# Editing an antibody against ribosomal protein bS20

One arginine stands out from a helix of bS20, a small ribosomal subunit protein from Bacteriovoracales. In the starting complex, an antibody Fv surrounds it with tyrosines and aspartates. A structure prediction model supplies every structure and binding outcome here, and none is measured.

The target sequence: MANHKSAKKRIRQTEKRRTNNRWKTTRVRTQVKALRGLIEEGKKDEALKLLPVVQGLMDKLAKSSAMKKASAGRKVSRLAAQVSRLS

The starting antibody: VH: QVELVQSGAEVKKPGESLKISCKGSGYTFTSYSIGWVRQAPGKGLEWMGIIYPGYSDTRYSPSFQGQVTISADKSISTAYLQWSSLKASDTAMYYCARKKWDDFDYAYGYWGQGTLVTVSS VL: DIALTQPASVSGSPGQSITISCTGTSSDVGYDLEVSWYQQHPGKAPKLMIYEDKRASSGVSNRFSGSKSGNTASLTISGLQAEDEADYYCSSYDFVNDISVFGGGTKLTVL

Here is the predicted structure of the unmutated complex.
Amino acid sequence: MANHKSAKKRIRQTEKRRTNNRWKTTRVRTQVKALRGLIEEGKKDEALKLLPVVQGLMDKLAKSSAMKKASAGRKVSRLAAQVSRLS
Amino acid sequence: QVELVQSGAEVKKPGESLKISCKGSGYTFTSYSIGWVRQAPGKGLEWMGIIYPGYSDTRYSPSFQGQVTISADKSISTAYLQWSSLKASDTAMYYCARKKWDDFDYAYGYWGQGTLVTVSS
Amino acid sequence: DIALTQPASVSGSPGQSITISCTGTSSDVGYDLEVSWYQQHPGKAPKLMIYEDKRASSGVSNRFSGSKSGNTASLTISGLQAEDEADYYCSSYDFVNDISVFGGGTKLTVL
């Protein structure tokens, strides 16, 4: 009796949440790639400008539970260290 | 020079425990992760898991979750792979590997020489 | 979760170019495959050759190059030499879950 309407609604809600998390993950991945490129090119000023954008996106991803908060914190900390080592 | 030196080959019987080691040198151990990779005889590479020693944080492949324990001792720059009860199917070469850069790299740039584990009656 | 599919074997003659494919399954719209490529000679540890589309170091011959299109990454070896005969593995990293996976491997034979 848990009827077809309840099951369909649950499926749609799961799909919407998965799609939203994919958009957040894709955005974080894109900006992390851009930041890594700047680090590899030694462009410290540009990397410093992008770093807070990456941190904000990581924090949003962690709040949505798509990524563990500890993992997000570790990733931001490691990127910041890489940027600070640029001359 | 970055170097990963693994413990020597092991010959064991089913049911025995085992802990093999991977000692890192030439870099700051807590700044980089160490992964473990299995290769059964004549087979391909299988990623087992990774440890982030600076955070005491470990991740496992779903295929190996609950099958092995990955750990590290920061004071001696050493990562470990451990079985509580070996099976014959654990016979394989085991490599440790360090990522090329900090946490965001996906590539393993440095590899240990491998530890052959043979489990037979 | 990503599974990586490679051909079991490829072959070529000295001086020719060959390409090894690595195809991932995509569970997400817009997901781009990021891979690294490893060479393994018999009895030796794997060696990182390519990460994304870059050589791992200046010690890796510029005959090795990487590329990708959609869910397929490719390793291309130009000017094939006998020493290139080895097993080749692609690997990908799940950035969100901190999980890596290897492809099944490709045996390259130089005829």
């Amino acid at each position: 009796m848990a009827n077809h309407k309840s099951a369909k609604k649950r499926i749609r809600q799961t799909e919407k949440r998965r799609t939203n998390n994919r958009w957040k993950t894709t955005r974080v991945r894109t900006q992390v790639k851009a930041l890594r490129g700047l680090i590899e090119e030694g462009k410290k000023d540009e990397a410093l400008k992008l770093l807070p954008v990456v941190q904000g996106l990581m924090d949003k991803l962690a709040k949505s539970s798509a990524m563990k908060k500890a993992s997000a914190g570790r990733k931001v900390s490691r990127l910041a260290a890489q940027v600070s080592r640029l001359s | 020079q970055v170097e990963l030196v693994q413990s020597g080959a092991e010959v064991k019987k089913p049911g025995e425990s085992l802990k093999i080691s991977c000692k890192g040198s030439g870099y700051t151990f807590t700044s980089y992760s160490i992964g473990w990779v299995r290769q059964a005889p004549g087979k391909g590479l299988e990623w087992m898991g990774i440890i982030y020693p600076g955070y005491s944080d470990t991740r496992y492949s779903p295929s190996f979750q609950g099958q092995v324990t990955i750990s590290a001792d920061k004071s001696i720059s050493t990562a470990y792979l451990q079985w509580s009860s070996l099976k014959a199917s654990d016979t394989a070469m085991y490599y440790c590997a360090r990522k090329k850069w900090d946490d965001f790299d996906y590539a393993y740039g440095y590899w240990g020489q491998g530890t052959l584990v043979t489990v037979s009656s | 979760d990503i599974a990586l599919t490679q051909p079991a074997s490829v072959s070529g003659s000295p001086g020719q170019s060959i390409t090894i494919s690595c195809t991932g399954t995509s569970s997400d719209v817009g997901y781009d495959l990021e891979v690294s490529w490893y060479q393994q000679h018999p009895g030796k540890a794997p060696k990182l050759m390519i990460y994304e589309d870059k050589r791992a170091s200046s010690g890796v011959s510029n005959r090795f190059s990487g590329s990708k299109s959609g869910n397929t990454a490719s390793l291309t070896i130009s000017g094939l030499q006998a020493e290139d005969e080895a097993d080749y593995y692609c690997s990908s990293y799940d950035f969100v879950n901190d999980i890596s996976v290897f492809g099944g491997g490709t045996k390259l034979t130089v005829l």

Numbering runs sequentially along each chain, without an antibody numbering scheme. The arginine is target R74, part of a mostly helical site that mixes basic residues (R29, K33, R36, K75, R78) with hydrophobic ones (V28, V32, M58, M67, L79). Each step edits the best design so far and is compared with it.

## Heavy-chain D102S and F104Q, light-chain E34D

Heavy-chain D102 touches target R78 and Q82 and forms a salt bridge with R85, while heavy-chain F104 lies against target V32, K75 and L79. Light-chain E34 pairs with target R29 and K33. What happens when all three shrink?

The prediction comes out about level, so the starting design stays. S102 hydrogen-bonds to target Q82, Q104 only grazes R36, and D34 keeps both salt bridges. The contacts do not explain why losing the phenylalanine's packing costs so little.

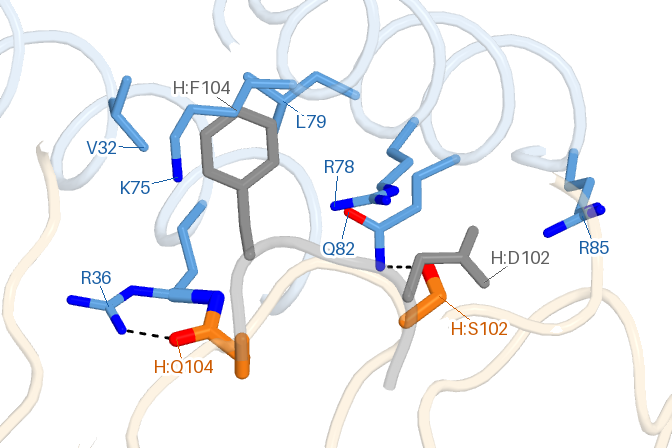
Heavy-chain F104Q and D102S, with old side chains in gray, new ones in orange, and target residues including V32, L79 and Q82 in blue. Each close-up shows one of several predicted models, with close polar atoms joined by dashes; the text counts only contacts that most of the models share.

## Heavy-chain T30Q and Y55W, light-chain V29M

Heavy-chain T30 makes a backbone hydrogen bond to target R78, heavy-chain Y55 rests against R74 and R78, and light-chain V29 brushes R22. Do larger side chains change anything?

The variant is neither ahead nor behind, and is dropped. W55 contacts target R74 and S77, while Q30 and M29 make only slight contact. Tryptophan probably offers the arginine a flat face much as tyrosine does.

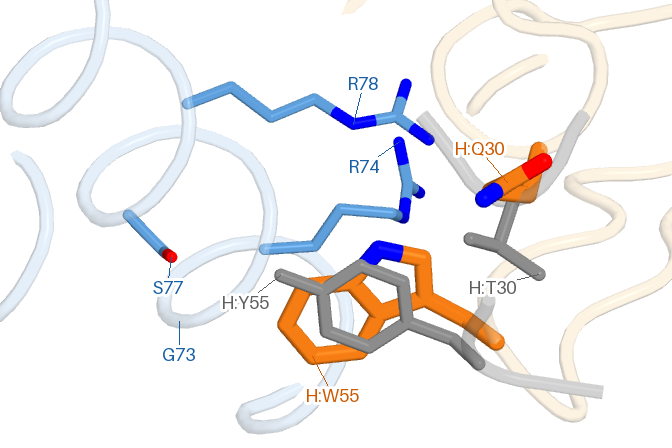
Heavy-chain Y55W and T30Q beside target R74, S77 and R78.

## Heavy-chain Y106D, light-chain V29E

Heavy-chain Y106 has no consistent contact with the target, and light-chain V29 just reaches target R22. How do two extra acids fare against this basic surface?

They come out behind in the prediction and are discarded. The antibody can no longer be placed reliably, so the cause is unclear. Simply adding opposite charge does not appear to be enough.

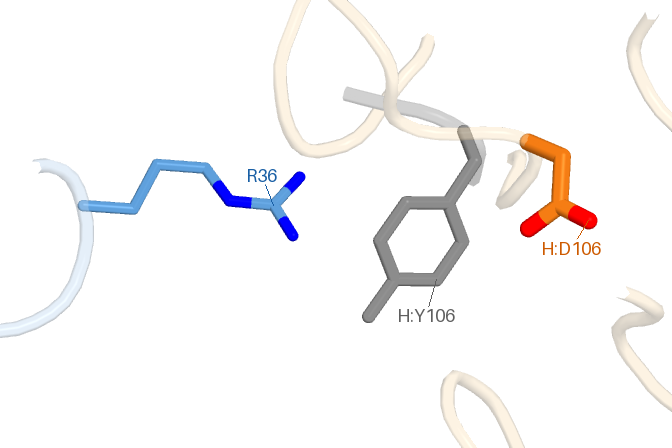
Heavy-chain Y106D with target R36.

## Light-chain D28Q and E34D

Light-chain D28 skims target R22, and light-chain E34 bridges to target R29 and K33. What if the first loses its charge and the second is shortened?

This pair falls far behind, with no dependable predicted complex, and is set aside. E34D also appears in the first step without an overall loss, which points toward D28Q or the combination, though neither edit is tested alone.

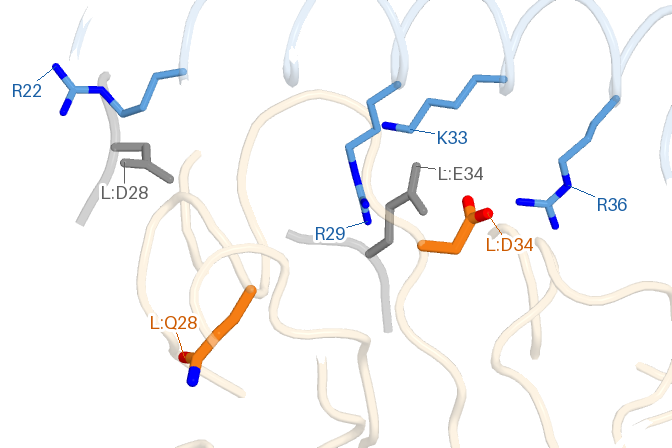
Light-chain E34D and D28Q laid onto the earlier design's pose, near target R22, R29 and K33.

## Heavy-chain Y55R and D57G

Both heavy-chain residues meet target R74: Y55 lies against it and R78, and D57 forms a salt bridge. Can arginine and glycine take their places?

The prediction puts the variant far behind and leaves its position uncertain, so the starting design stands. Adding a positive charge and removing a negative one beside R74 plausibly creates repulsion, but this step cannot separate the two effects.

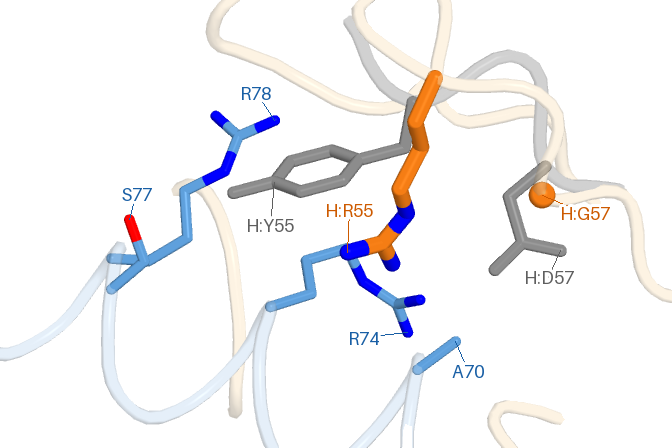
Heavy-chain Y55R and D57G laid onto the earlier design's pose, with target R74, S77 and R78.

## Heavy-chain D103E

Heavy-chain D103 sits against target R74 and R78, pairing its charge with R74. Does one more methylene matter?

The outcome is essentially unchanged, and aspartate stays. E103 pairs with target R78 instead, while light-chain E34 loses its bridge to R29. With two arginines nearby, the longer acid seems simply to trade partners.

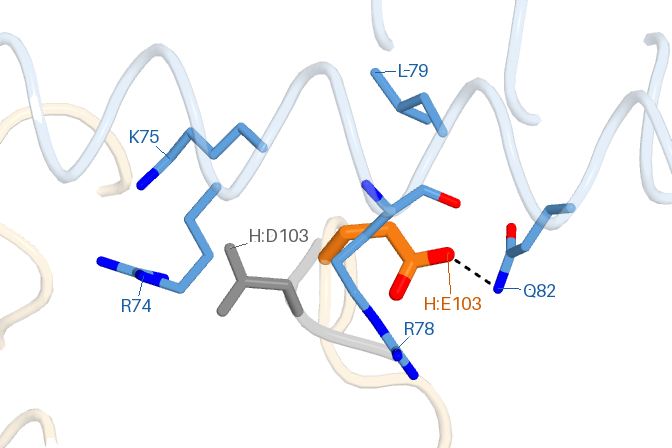
Heavy-chain D103E among target R74, K75 and R78.

## Heavy-chain Y52W and W101D

Heavy-chain Y52 leans on target R74, whereas heavy-chain W101 only grazes R36 and E40. What comes of enlarging one ring and replacing the other with an acid?

The pair comes out ahead in the prediction and becomes the best design so far. W52 still meets R74, and D101 has no lasting target contact. Light-chain E52 gains a salt bridge to target R36, while light-chain E34 loses R29 and light-chain F95 loses M58. A broader ring against arginine may help, as may less bulk near R36, but neither edit can claim the gain alone.

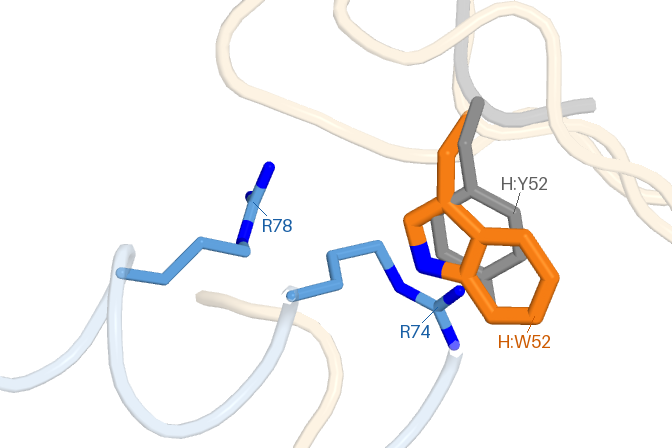
Heavy-chain Y52W beside target R74 and R78.

## Heavy-chain D102Y

In the updated design, heavy-chain D102 forms a salt bridge with target R36 and a hydrogen bond with Q82. How does a tyrosine do here?

It comes out behind and is not kept. Y102 lies against target R36 and E40, and heavy-chain D101 ends up near the similarly charged E40. That repulsion, or the ring's bulk, may be responsible.

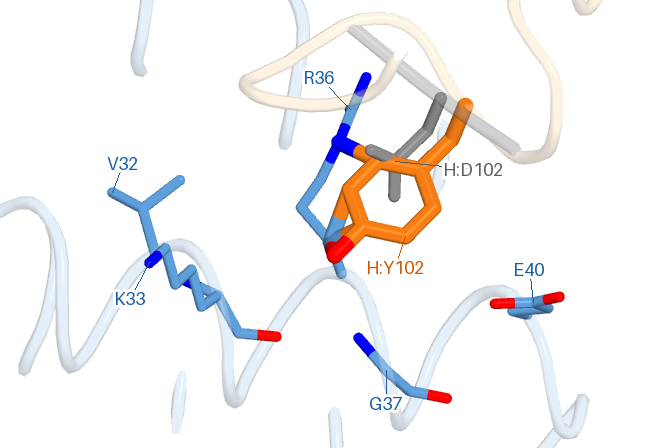
Heavy-chain D102Y near target R36 and E40, with the old binder laid onto the new pose.

## Heavy-chain D57G

Heavy-chain D57 still pairs with target R74. What does glycine do here on its own?

The design drops far behind in the prediction, so D57 stays. G57 makes no stable target contact, and although heavy-chain R59 no longer sits close to the like charge of R74, that does not compensate. The lost salt bridge is the likely cause, perhaps compounded by glycine's flexibility.

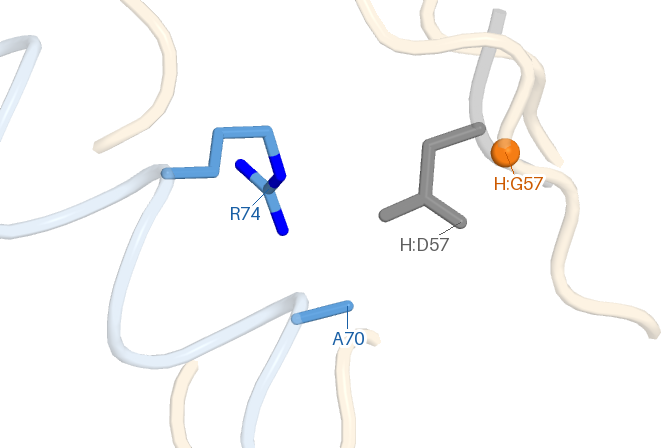
Heavy-chain D57G with target A70 and R74.

## Light-chain D98Y

Light-chain D98 hydrogen-bonds to target S71 and bridges to both R74 and K75. Can an aromatic ring serve instead?

Tyrosine lands far behind and is rejected, with no trustworthy placement for the antibody. A compact carboxylate can engage neighboring positive charges and a hydroxyl together, which a large neutral ring probably cannot.

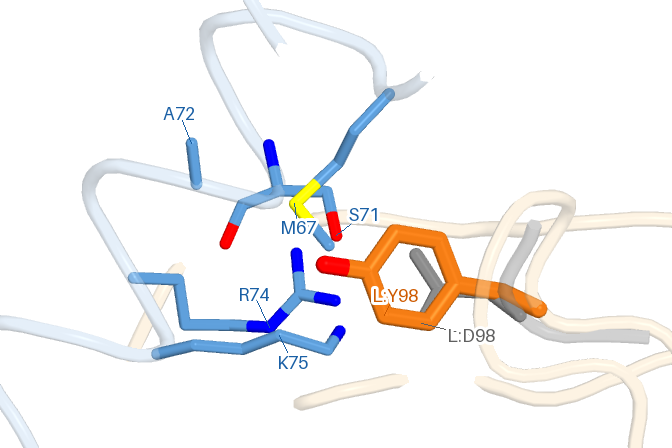
Light-chain D98Y laid onto the earlier design's pose, beside target S71, R74 and K75.

## Heavy-chain D102Q

Heavy-chain D102 has target R36 and Q82 as its partners. What if a neutral amide replaces the acid?

The prediction is roughly a tie, and D102 remains. Q102 makes a backbone hydrogen bond to target R78, while heavy-chain D103 loses its bridge to R78 and touches Q82. The charge at 102 thus looks dispensable, suggesting that tyrosine's setback has more to do with size or shape.

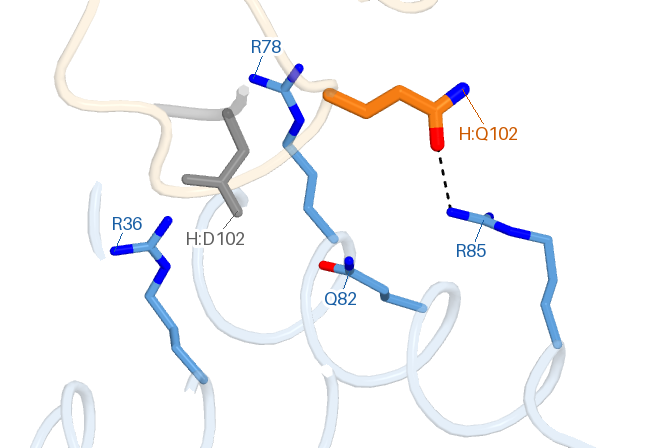
Heavy-chain D102Q with target R36, R78 and Q82.

## Heavy-chain S31T, light-chain V29I and E34N

Heavy-chain S31 has a backbone hydrogen bond to target R78. Light-chain V29 now brushes target T26, and light-chain E34 pairs with K33. What follows from two conservative edits and one lost charge?

The variant finishes about even and is not carried forward. T31 keeps the backbone bond, I29 has no regular partner, and N34 only skims target R36. The bridge to K33 appears not to be essential.

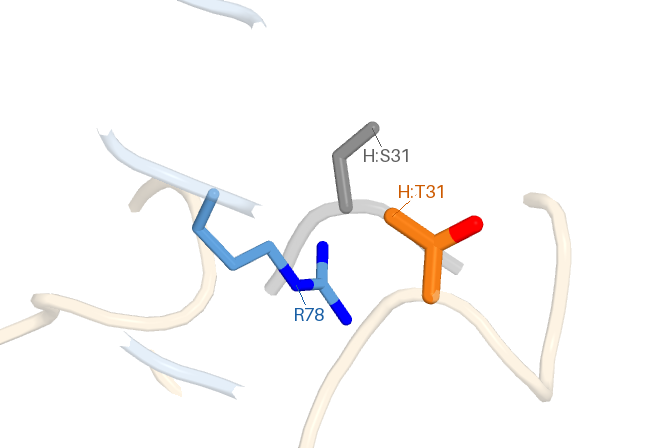
Heavy-chain S31T next to target R78.

## Light-chain V96I

Light-chain V96 nestles against target T25 and M67. Does a single added carbon register?

It does: isoleucine comes out ahead in the prediction and joins the best design so far. I96 touches the same residues, and light-chain D28 gains a salt bridge to target R22. The larger side chain may fill this partly hydrophobic spot more snugly.

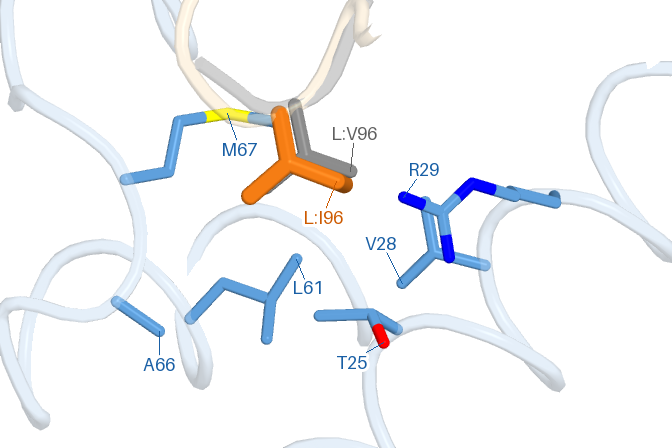
Light-chain V96I among target T25, V28, R29 and M67.

## Heavy-chain Y55R

Heavy-chain Y55 rests against target R74 and R78 and now hydrogen-bonds to S77. How does arginine fare with heavy-chain D57 still present?

It finishes far behind, without a reliable predicted arrangement, and tyrosine stays. Since tryptophan is tolerated here alongside other edits, the likely problem is exchanging an aromatic face for a positive charge beside two target arginines.

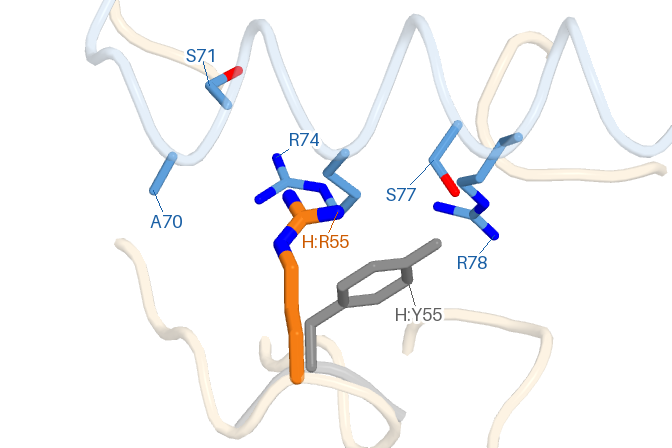
Heavy-chain Y55R laid onto the earlier design's pose, near target R74, S77 and R78.

## Heavy-chain Y106G and Y108F, light-chain E34Y

Heavy-chain Y106 lightly touches target R36, heavy-chain Y108 has no persistent contact, and light-chain E34 bridges to target K33. What happens when two tyrosines go and another arrives?

The prediction places this combination ahead, and all three edits are kept. Y34 lies against target R36, heavy-chain D103 gains contact with K75, and neither G106 nor F108 steadily touches the target. Tyrosine's ring suits an arginine and may use room freed by G106, but the contributions are not isolated.

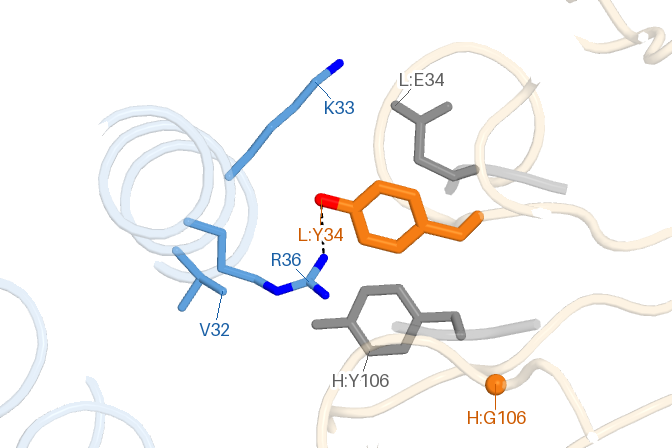
Light-chain E34Y and heavy-chain Y106G with target V32, K33 and R36.

## The resulting design

That last variant is the overall best, far ahead of the start in the prediction. It carries heavy-chain Y52W, W101D, Y106G and Y108F, plus light-chain E34Y and V96I.

Its sequence: VH: QVELVQSGAEVKKPGESLKISCKGSGYTFTSYSIGWVRQAPGKGLEWMGIIWPGYSDTRYSPSFQGQVTISADKSISTAYLQWSSLKASDTAMYYCARKKDDDFDGAFGYWGQGTLVTVSS VL: DIALTQPASVSGSPGQSITISCTGTSSDVGYDLYVSWYQQHPGKAPKLMIYEDKRASSGVSNRFSGSKSGNTASLTISGLQAEDEADYYCSSYDFINDISVFGGGTKLTVL

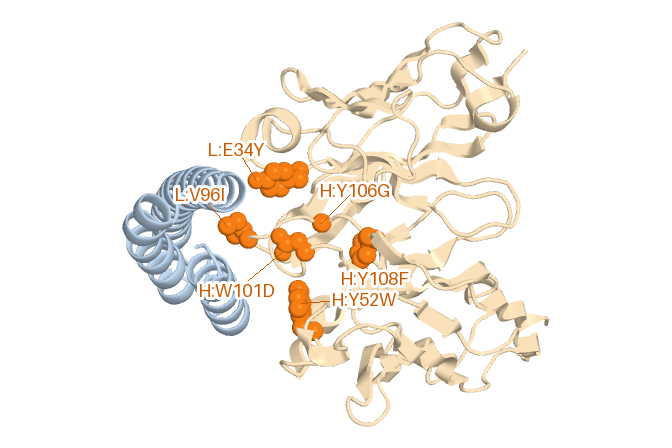
The whole final complex, with the target in pale blue, the binder in pale orange, and side chains that differ from the start as orange spheres.

## What this target wants from a binder

The predictions favor surrounding target R74 with acids and aromatic rings. Heavy-chain D57 and light-chain D98 have the clearest support as acids, joined by heavy-chain D103, where glutamate also serves. Heavy-chain W52 and Y55 supply the rings.

On the hydrophobic patch, the favored design sets light-chain I96 and F95 against target V28 and M67, and heavy-chain F104 against V32, M58 and L79. Only I96 is backed by a single edit, and F104 is replaced in one combination without a net loss. Nearby, light-chain Y34 and E52 give target R36 its own ring and acid.

The predictions argue against removing the acid at heavy-chain 57 or light-chain 98, placing a positive charge at heavy-chain 55, or putting a bulky ring at heavy-chain 102, where smaller polar residues are tolerated. They also caution against adding acids merely because the target is basic: the charges that matter most have a specific partner within reach.